The target is the endoribonuclease YbeY from Planctomycetota.

Target sequence: MAPVVDVRLDAPVKRLEAERAWVQEHLAACLVHVAGRVARVTVEIIDDHRMSALHERFSNVPGTTDVLTFPASGPGEPVEVDIAVCVDEAARQSRARAHELRHELLLYALHGVLHCTGFDDRTPDDHARMHAEEDRILQAIGLGAVYAREERS

Starting minibinder: MSLEEFVDEVVEAAVRYVEEALENGEDPDFLLFEGAEPRTFDDGNPVFDYFFLVRRDSDGDMRIHVRIRDADGNTLDVARRRRVRRRR

Co-folded model of the target and the binder:
Amino acid sequence: MAPVVDVRLDAPVKRLEAERAWVQEHLAACLVHVAGRVARVTVEIIDDHRMSALHERFSNVPGTTDVLTFPASGPGEPVEVDIAVCVDEAARQSRARAHELRHELLLYALHGVLHCTGFDDRTPDDHARMHAEEDRILQAIGLGAVYAREERS
Amino acid sequence: MSLEEFVDEVVEAAVRYVEEALENGEDPDFLLFEGAEPRTFDDGNPVFDYFFLVRRDSDGDMRIHVRIRDADGNTLDVARRRRVRRRR
Repeated sequence: MAPVVDVRLDAPVKRLEAERAWVQEHLAACLVHVAGRVARVTVEIIDDHRMSALHERFSNVPGTTDVLTFPASGPGEPVEVDIAVCVDEAARQSRARAHELRHELLLYALHGVLHCTGFDDRTPDDHARMHAEEDRILQAIGLGAVYAREERS
Repeated sequence: MSLEEFVDEVVEAAVRYVEEALENGEDPDFLLFEGAEPRTFDDGNPVFDYFFLVRRDSDGDMRIHVRIRDADGNTLDVARRRRVRRRR
């Protein structure tokens, strides 16, 4: 059964419908290549203000960040997850890396999903493994050339 | 009261909050609720701050992500699913 993928816009960023739709389509394509069973992914695209509030409350770290994950399934169950991605951070990073806003948002969403499928980023080795899996999946859906610039950094 | 029972109480408070919002004509989705006050168990300990995030899916189920924090800063994170009653 195909996973449910739902990408939503928070009220302050409602203008980003094209990005929302693009990310939803391409995240669904990514999930075909994710190891393990995924039942549902819901992504909210939010601004710095909202991300700072969530980050402080749920991670006890002041300030904004790129992605937060809120797993909603238990061990051994198909993955259900709610993800918040920060458009302001994505905009800053897309300018720094010379790719488009929607590419950065997709990467954040995929990163959040992989956290729920057994990947981790606590150590440098774990971080490298997660990046490699992200790259493999993005290449599998035809976006490898877009993200190649990021890896040269 | 066990910690699991406390989590269930927080979740039911989240449901009531969403039901009130719906009755007031709001459409709560992606709602962050910060604990309005610490909870103290009947024996006077422990004291918990709590926060919850409510997400609604398109079929009407509600997912509630709860963080409970004790006075020492230790945290418990759990998720629960509930159906919310609709008014109009």

All the structures and binding outcomes here are computed predictions, not measurements.

The first mutant is F30L. The binder's Phe30, on its first strand, rests against the target's Glu44, Ile46, Arg50 and Leu54 and makes a backbone hydrogen bond with Arg50. Predicted affinity is lower than for the running best, which at this point is the starting design. With leucine the model cannot place the binder confidently. Leucine is still hydrophobic, so the likely problem is shape: it lacks the broad ring that spans this patch.

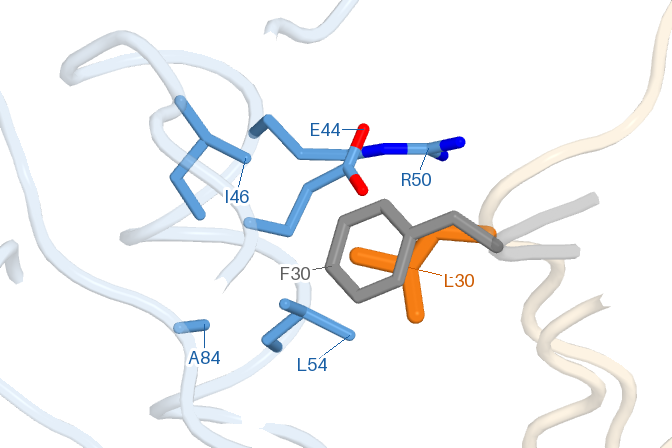
F30L beside the target's Glu44, Ile46, Arg50 and Leu54, with the old side chain in gray, the new one in orange and target residues in blue. Here and below, any dashes link polar atoms that lie close in one sampled model; the text counts only contacts that most of the models share.

E34W changes a glutamate on the same strand that only grazes the target's Arg57. This variant is expected to bind much less strongly than the running best, and no reliable pose emerges. Tryptophan can stack against arginine, but here its bulk may crowd the edge of the interface, and the substitution also removes a charge complementary to Arg57.

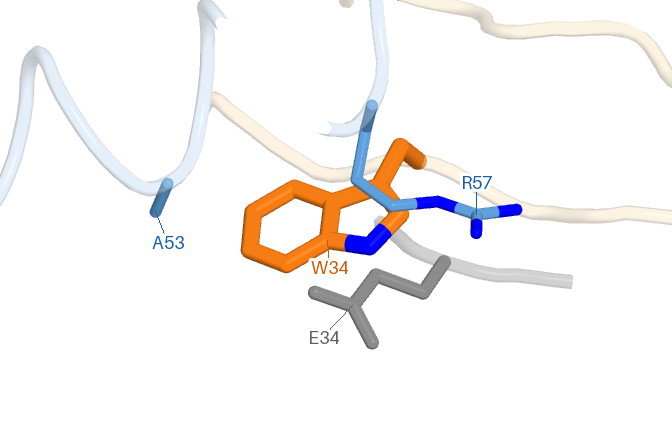
E34W with the target's Ala53 and Arg57.

F51D is on the binder's second strand, where Phe51 leans on the target's Arg57 and Phe58. According to the prediction, the variant binds far worse than the running best. Its position on the target becomes uncertain. Aspartate might seem a natural partner for Arg57, but pressing a carboxylate against Phe58 probably costs too much in lost contact with water.

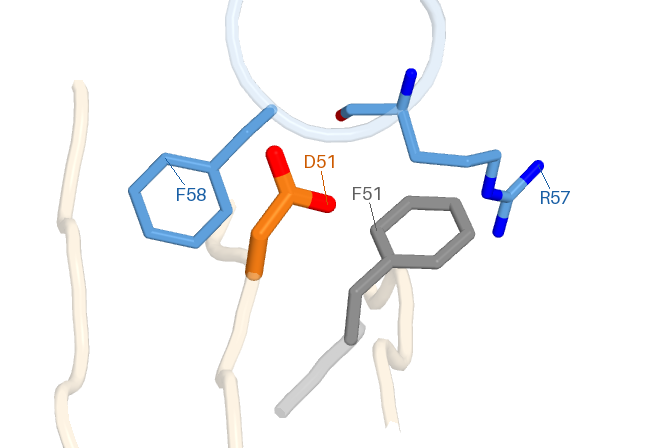
F51D with the target's Arg57 and Phe58.

A79G removes a methyl group on the fourth strand that brushes the target's Pro71 and Ala72. Computationally, this binder compares very unfavorably with the running best and has no dependable pose. So light a contact hardly explains the result. Glycine is a poor strand former, and it may loosen the binder's own sheet.

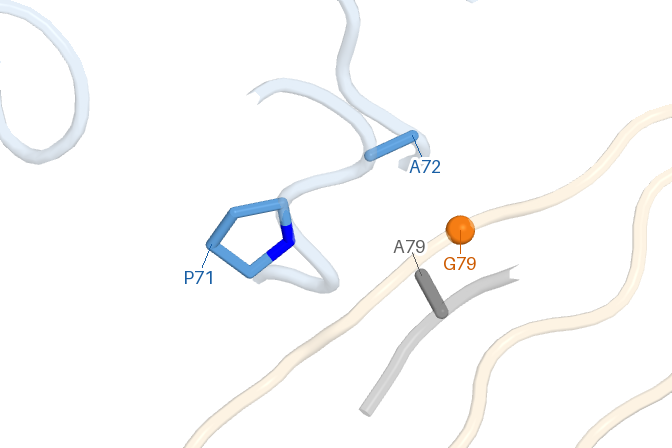
A79G with the target's Pro71 and Ala72.

R55Q alters a second-strand arginine that forms a salt bridge with the target's Glu44 and lies against Asp82, while sitting near the like-charged Arg8. Predicted affinity falls far below that of the running best, and the model finds no convincing complex. Glutamine removes the repulsion, but it gives up the salt bridge and seems to offer too little packing in exchange.

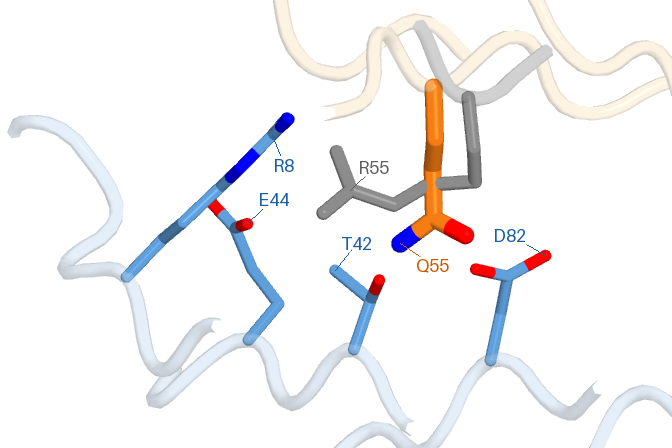
R55Q with the target's Arg8, Thr42, Glu44 and Asp82.

H65M moves to the third strand. The binder's His65 sits against the target's Phe70 and Ala72 and hydrogen-bonds to Asp82. The mutant is modelled as binding much more weakly than the running best, with no settled pose. Methionine could supply nonpolar contact, but it cannot donate a side-chain hydrogen bond, which may leave Asp82 short of a partner.

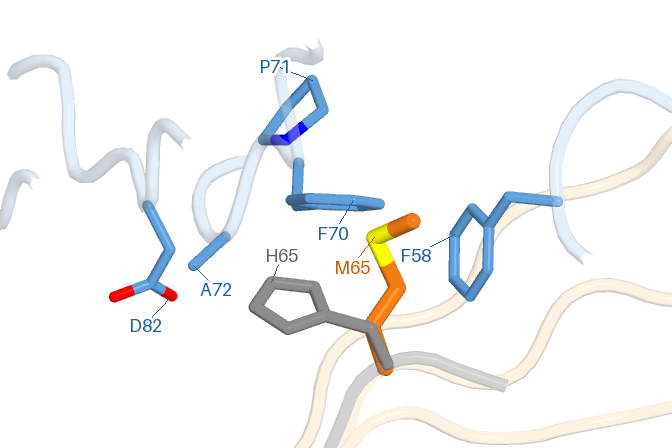
H65M with the target's Phe58, Phe70, Pro71, Ala72 and Asp82.

H65N replaces the same histidine, with its contacts to Phe70, Ala72 and Asp82, by a small amide. The prediction has it binding far worse than the running best, again without a trustworthy pose. Asparagine can donate a hydrogen bond, but it is shorter and has no ring. Together, the two mutants suggest that the site needs histidine's combination of a flat face and a well-placed donor.

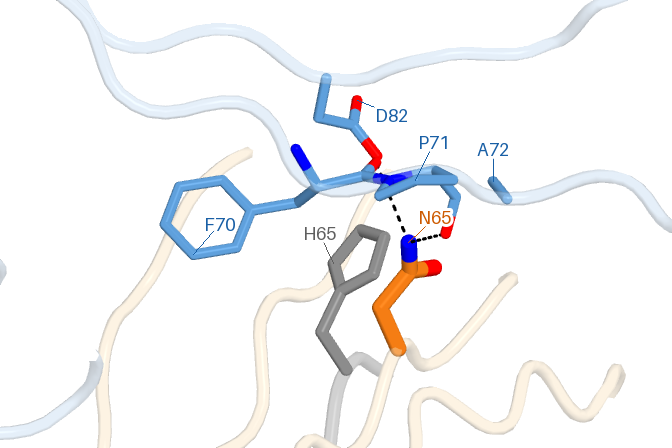
H65N with the target's Phe70, Pro71, Ala72 and Asp82.

L31E changes a first-strand leucine that makes only glancing contact with the target's Arg50. In the computation, this binder compares very favorably with the running best, and it takes over that role. Glu31 has no persistent contact with the target, although the neighboring binder residue, Leu32, now reaches the target's Arg57. The contacts do not account for so large a gain. An exposed position may simply suit a polar residue, and a negative charge may be welcome near an arginine-rich helix.

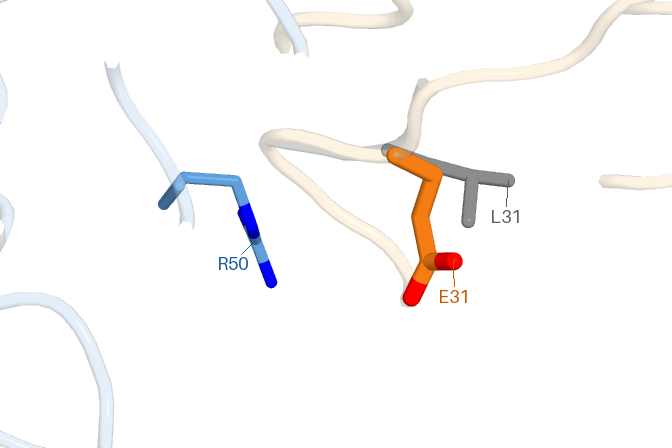
L31E with the target's Arg50.

F51A, made on top of L31E, trims away the ring that lies against the target's Arg57 and Phe58. Its predicted affinity is higher than that of the running best, so the substitution is carried forward. Alanine still touches both residues. The binder's Glu34 now packs against Arg57 and its Phe30 reaches the target's Asp10, while its Arg63 loses packing on Asp82 and comes nearer the target's Arg8. A smaller side chain probably lets the sheet settle differently against the helix. The earlier trouble with aspartate thus looks more like a matter of charge than size, though that mutant lacked L31E.

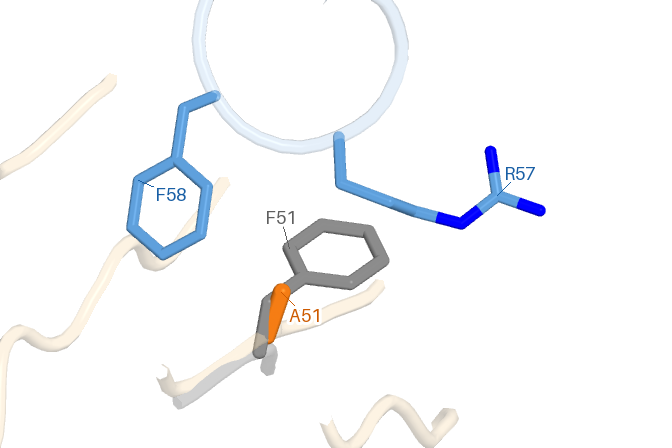
F51A with the target's Arg57 and Phe58.

D29Y is in the loop before the first strand. The binder's Asp29 forms a salt bridge with the target's Arg8, though it also lies near the like-charged Glu44. The variant is expected to bind much less strongly than the running best, and the model cannot dock it with confidence. Losing the acidic partner for Arg8 and forcing a large ring into the loop could both contribute.

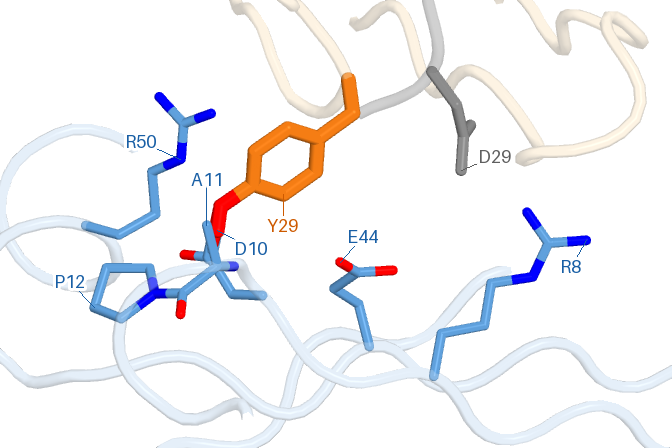
D29Y with the target's Arg8, Asp10, Glu44 and Arg50 among the surrounding residues.

R81E reverses a charge on the fourth strand, where the binder's Arg81 pairs with the target's Glu80 and sits near Arg40. According to the prediction, it binds far worse than the running best. Glu81 makes no lasting contact, and the binder's Asp57 loses its salt bridge with the target's Arg8. Repulsion from Glu80 probably shifts this side of the interface, so adding negative charge is no general recipe.

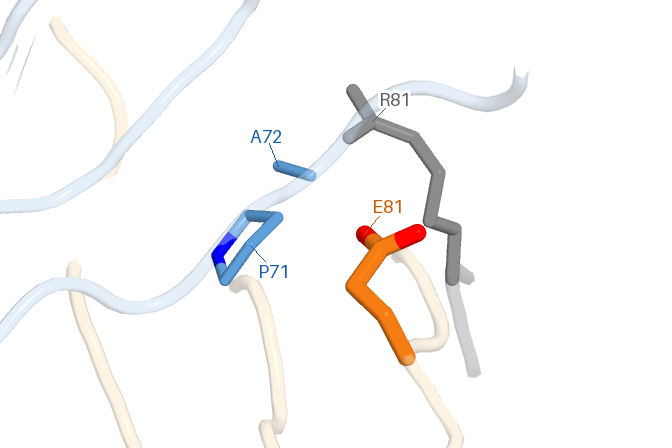
R81E with the target's Pro71 and Ala72, the old binder laid onto the new pose.

R55F returns to the binder arginine that pairs with the target's Glu44, rests on Asp82 and lies close to Arg8. Computationally, it compares favorably with the running best and joins L31E and F51A. Phe55 packs against the target's Thr42, Phe70 and Asp82. The binder's Asp29 gains packing and a backbone hydrogen bond with Arg8, and its Asp49 forms a salt bridge with the target's Arg57, while Phe30 loses touch with Leu54. The ring appears to repay the lost Glu44 salt bridge with nonpolar contact while also removing the repulsion from Arg8. Glutamine, tried in the starting design, offered only the second benefit.

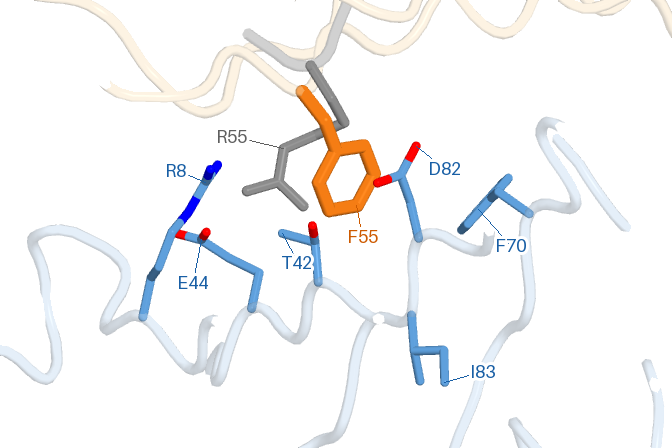
R55F with the target's Arg8, Thr42, Glu44, Phe70, Asp82 and Ile83.

P46R changes a binder loop proline that has no regular contact with the target. Predicted affinity is similar to that of the running best, which stays as it is. The arginine finds no partner either, and the loop is presumably too far from the interface to matter much.

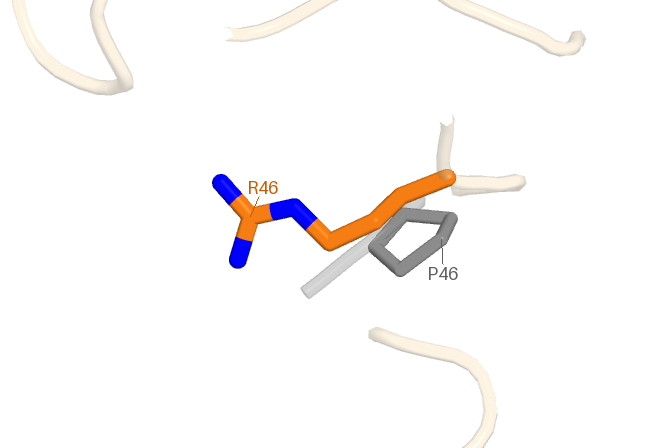
P46R, with no target residue close enough to be drawn.

R67N shortens a third-strand arginine that lies on the target's Phe58 and hydrogen-bonds to its backbone. The variant is modelled as binding about as strongly as the running best and is not kept. Asn67 still touches Phe58 and now hydrogen-bonds with the target's Arg57, and the binder's Arg63 regains its packing on Asp82. Against that, the binder's Leu32, Ala51 and Arg69 lose contacts with Ala53, Phe58 and Asn60, respectively. The gains and losses seem to cancel.

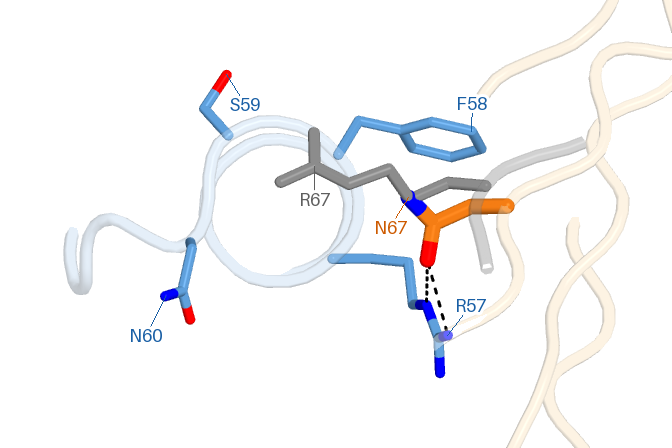
R67N with the target's Arg57, Phe58, Ser59 and Asn60.

F48R replaces a second-strand phenylalanine that makes no consistent contact with the target. The prediction has it binding much like the running best, so it too is left out. Arg48 also stays clear of the target. The salt bridge between the binder's Asp49 and the target's Arg57 disappears, which suggests that this pairing contributes little.

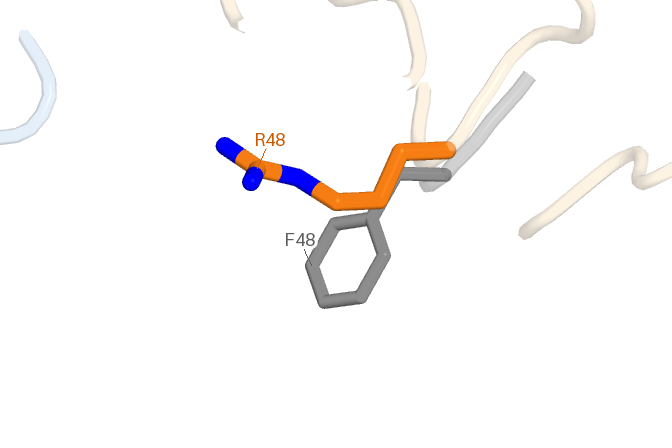
F48R, with no target residue near enough to be drawn.

L53M changes the second-strand leucine that nestles among the target's Leu54, Phe58 and Phe70. In the computation, this binder compares unfavorably with the running best. Methionine touches the same residues, so the contacts alone do not explain the drop. Branched leucine may fill the space more snugly, with less flexibility to give up on binding.

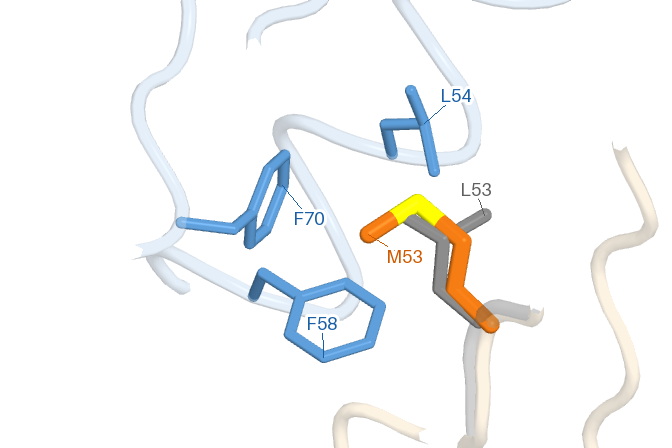
L53M with the target's Leu54, Phe58 and Phe70.

The best design overall is L31E+F51A+R55F. It has a confidently modelled interface and is predicted to bind far better than the starting design.

Final sequence: MSLEEFVDEVVEAAVRYVEEALENGEDPDFELFEGAEPRTFDDGNPVFDYAFLVFRDSDGDMRIHVRIRDADGNTLDVARRRRVRRRR

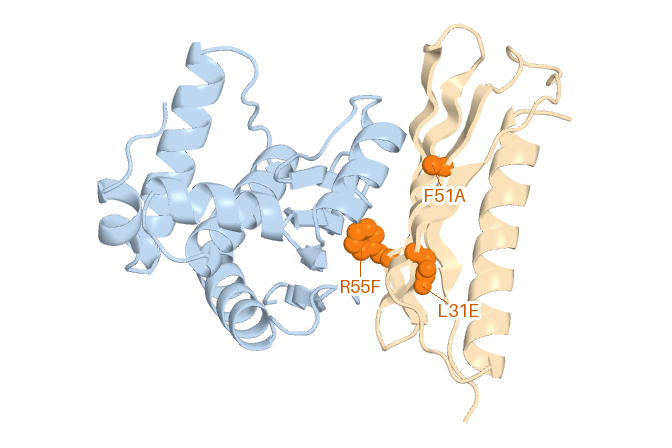
The whole final complex, with the target in pale blue, the binder in pale orange and the side chains that differ from the start as orange spheres.

The predictions favor a binder that covers the target's nonpolar patch with carefully sized side chains. That means an aromatic ring at binder position 30 over Ile46 and Arg50, leucine at 53 among Leu54, Phe58 and Phe70, and phenylalanine at 55 against Thr42 and Phe70. A small nonpolar residue suits position 51, facing Arg57 and Phe58, while histidine at 65 both packs on Phe70 and hydrogen-bonds to Asp82.

Around that core, the predictions favor matching charge locally: binder Asp29 near the target's Arg8, Glu34 beside Arg57, and Arg81 opposite Glu80. Glutamate is preferred to leucine at 31 despite making no steady contact, and positions 46, 48 and 67 tolerate the substitutions tried. The things to avoid are an acid against the target's Phe58 or Glu80, bulky aromatics at binder positions 29 and 34, glutamine at 55, glycine at 79, and seemingly conservative swaps at 30, 53 and 65.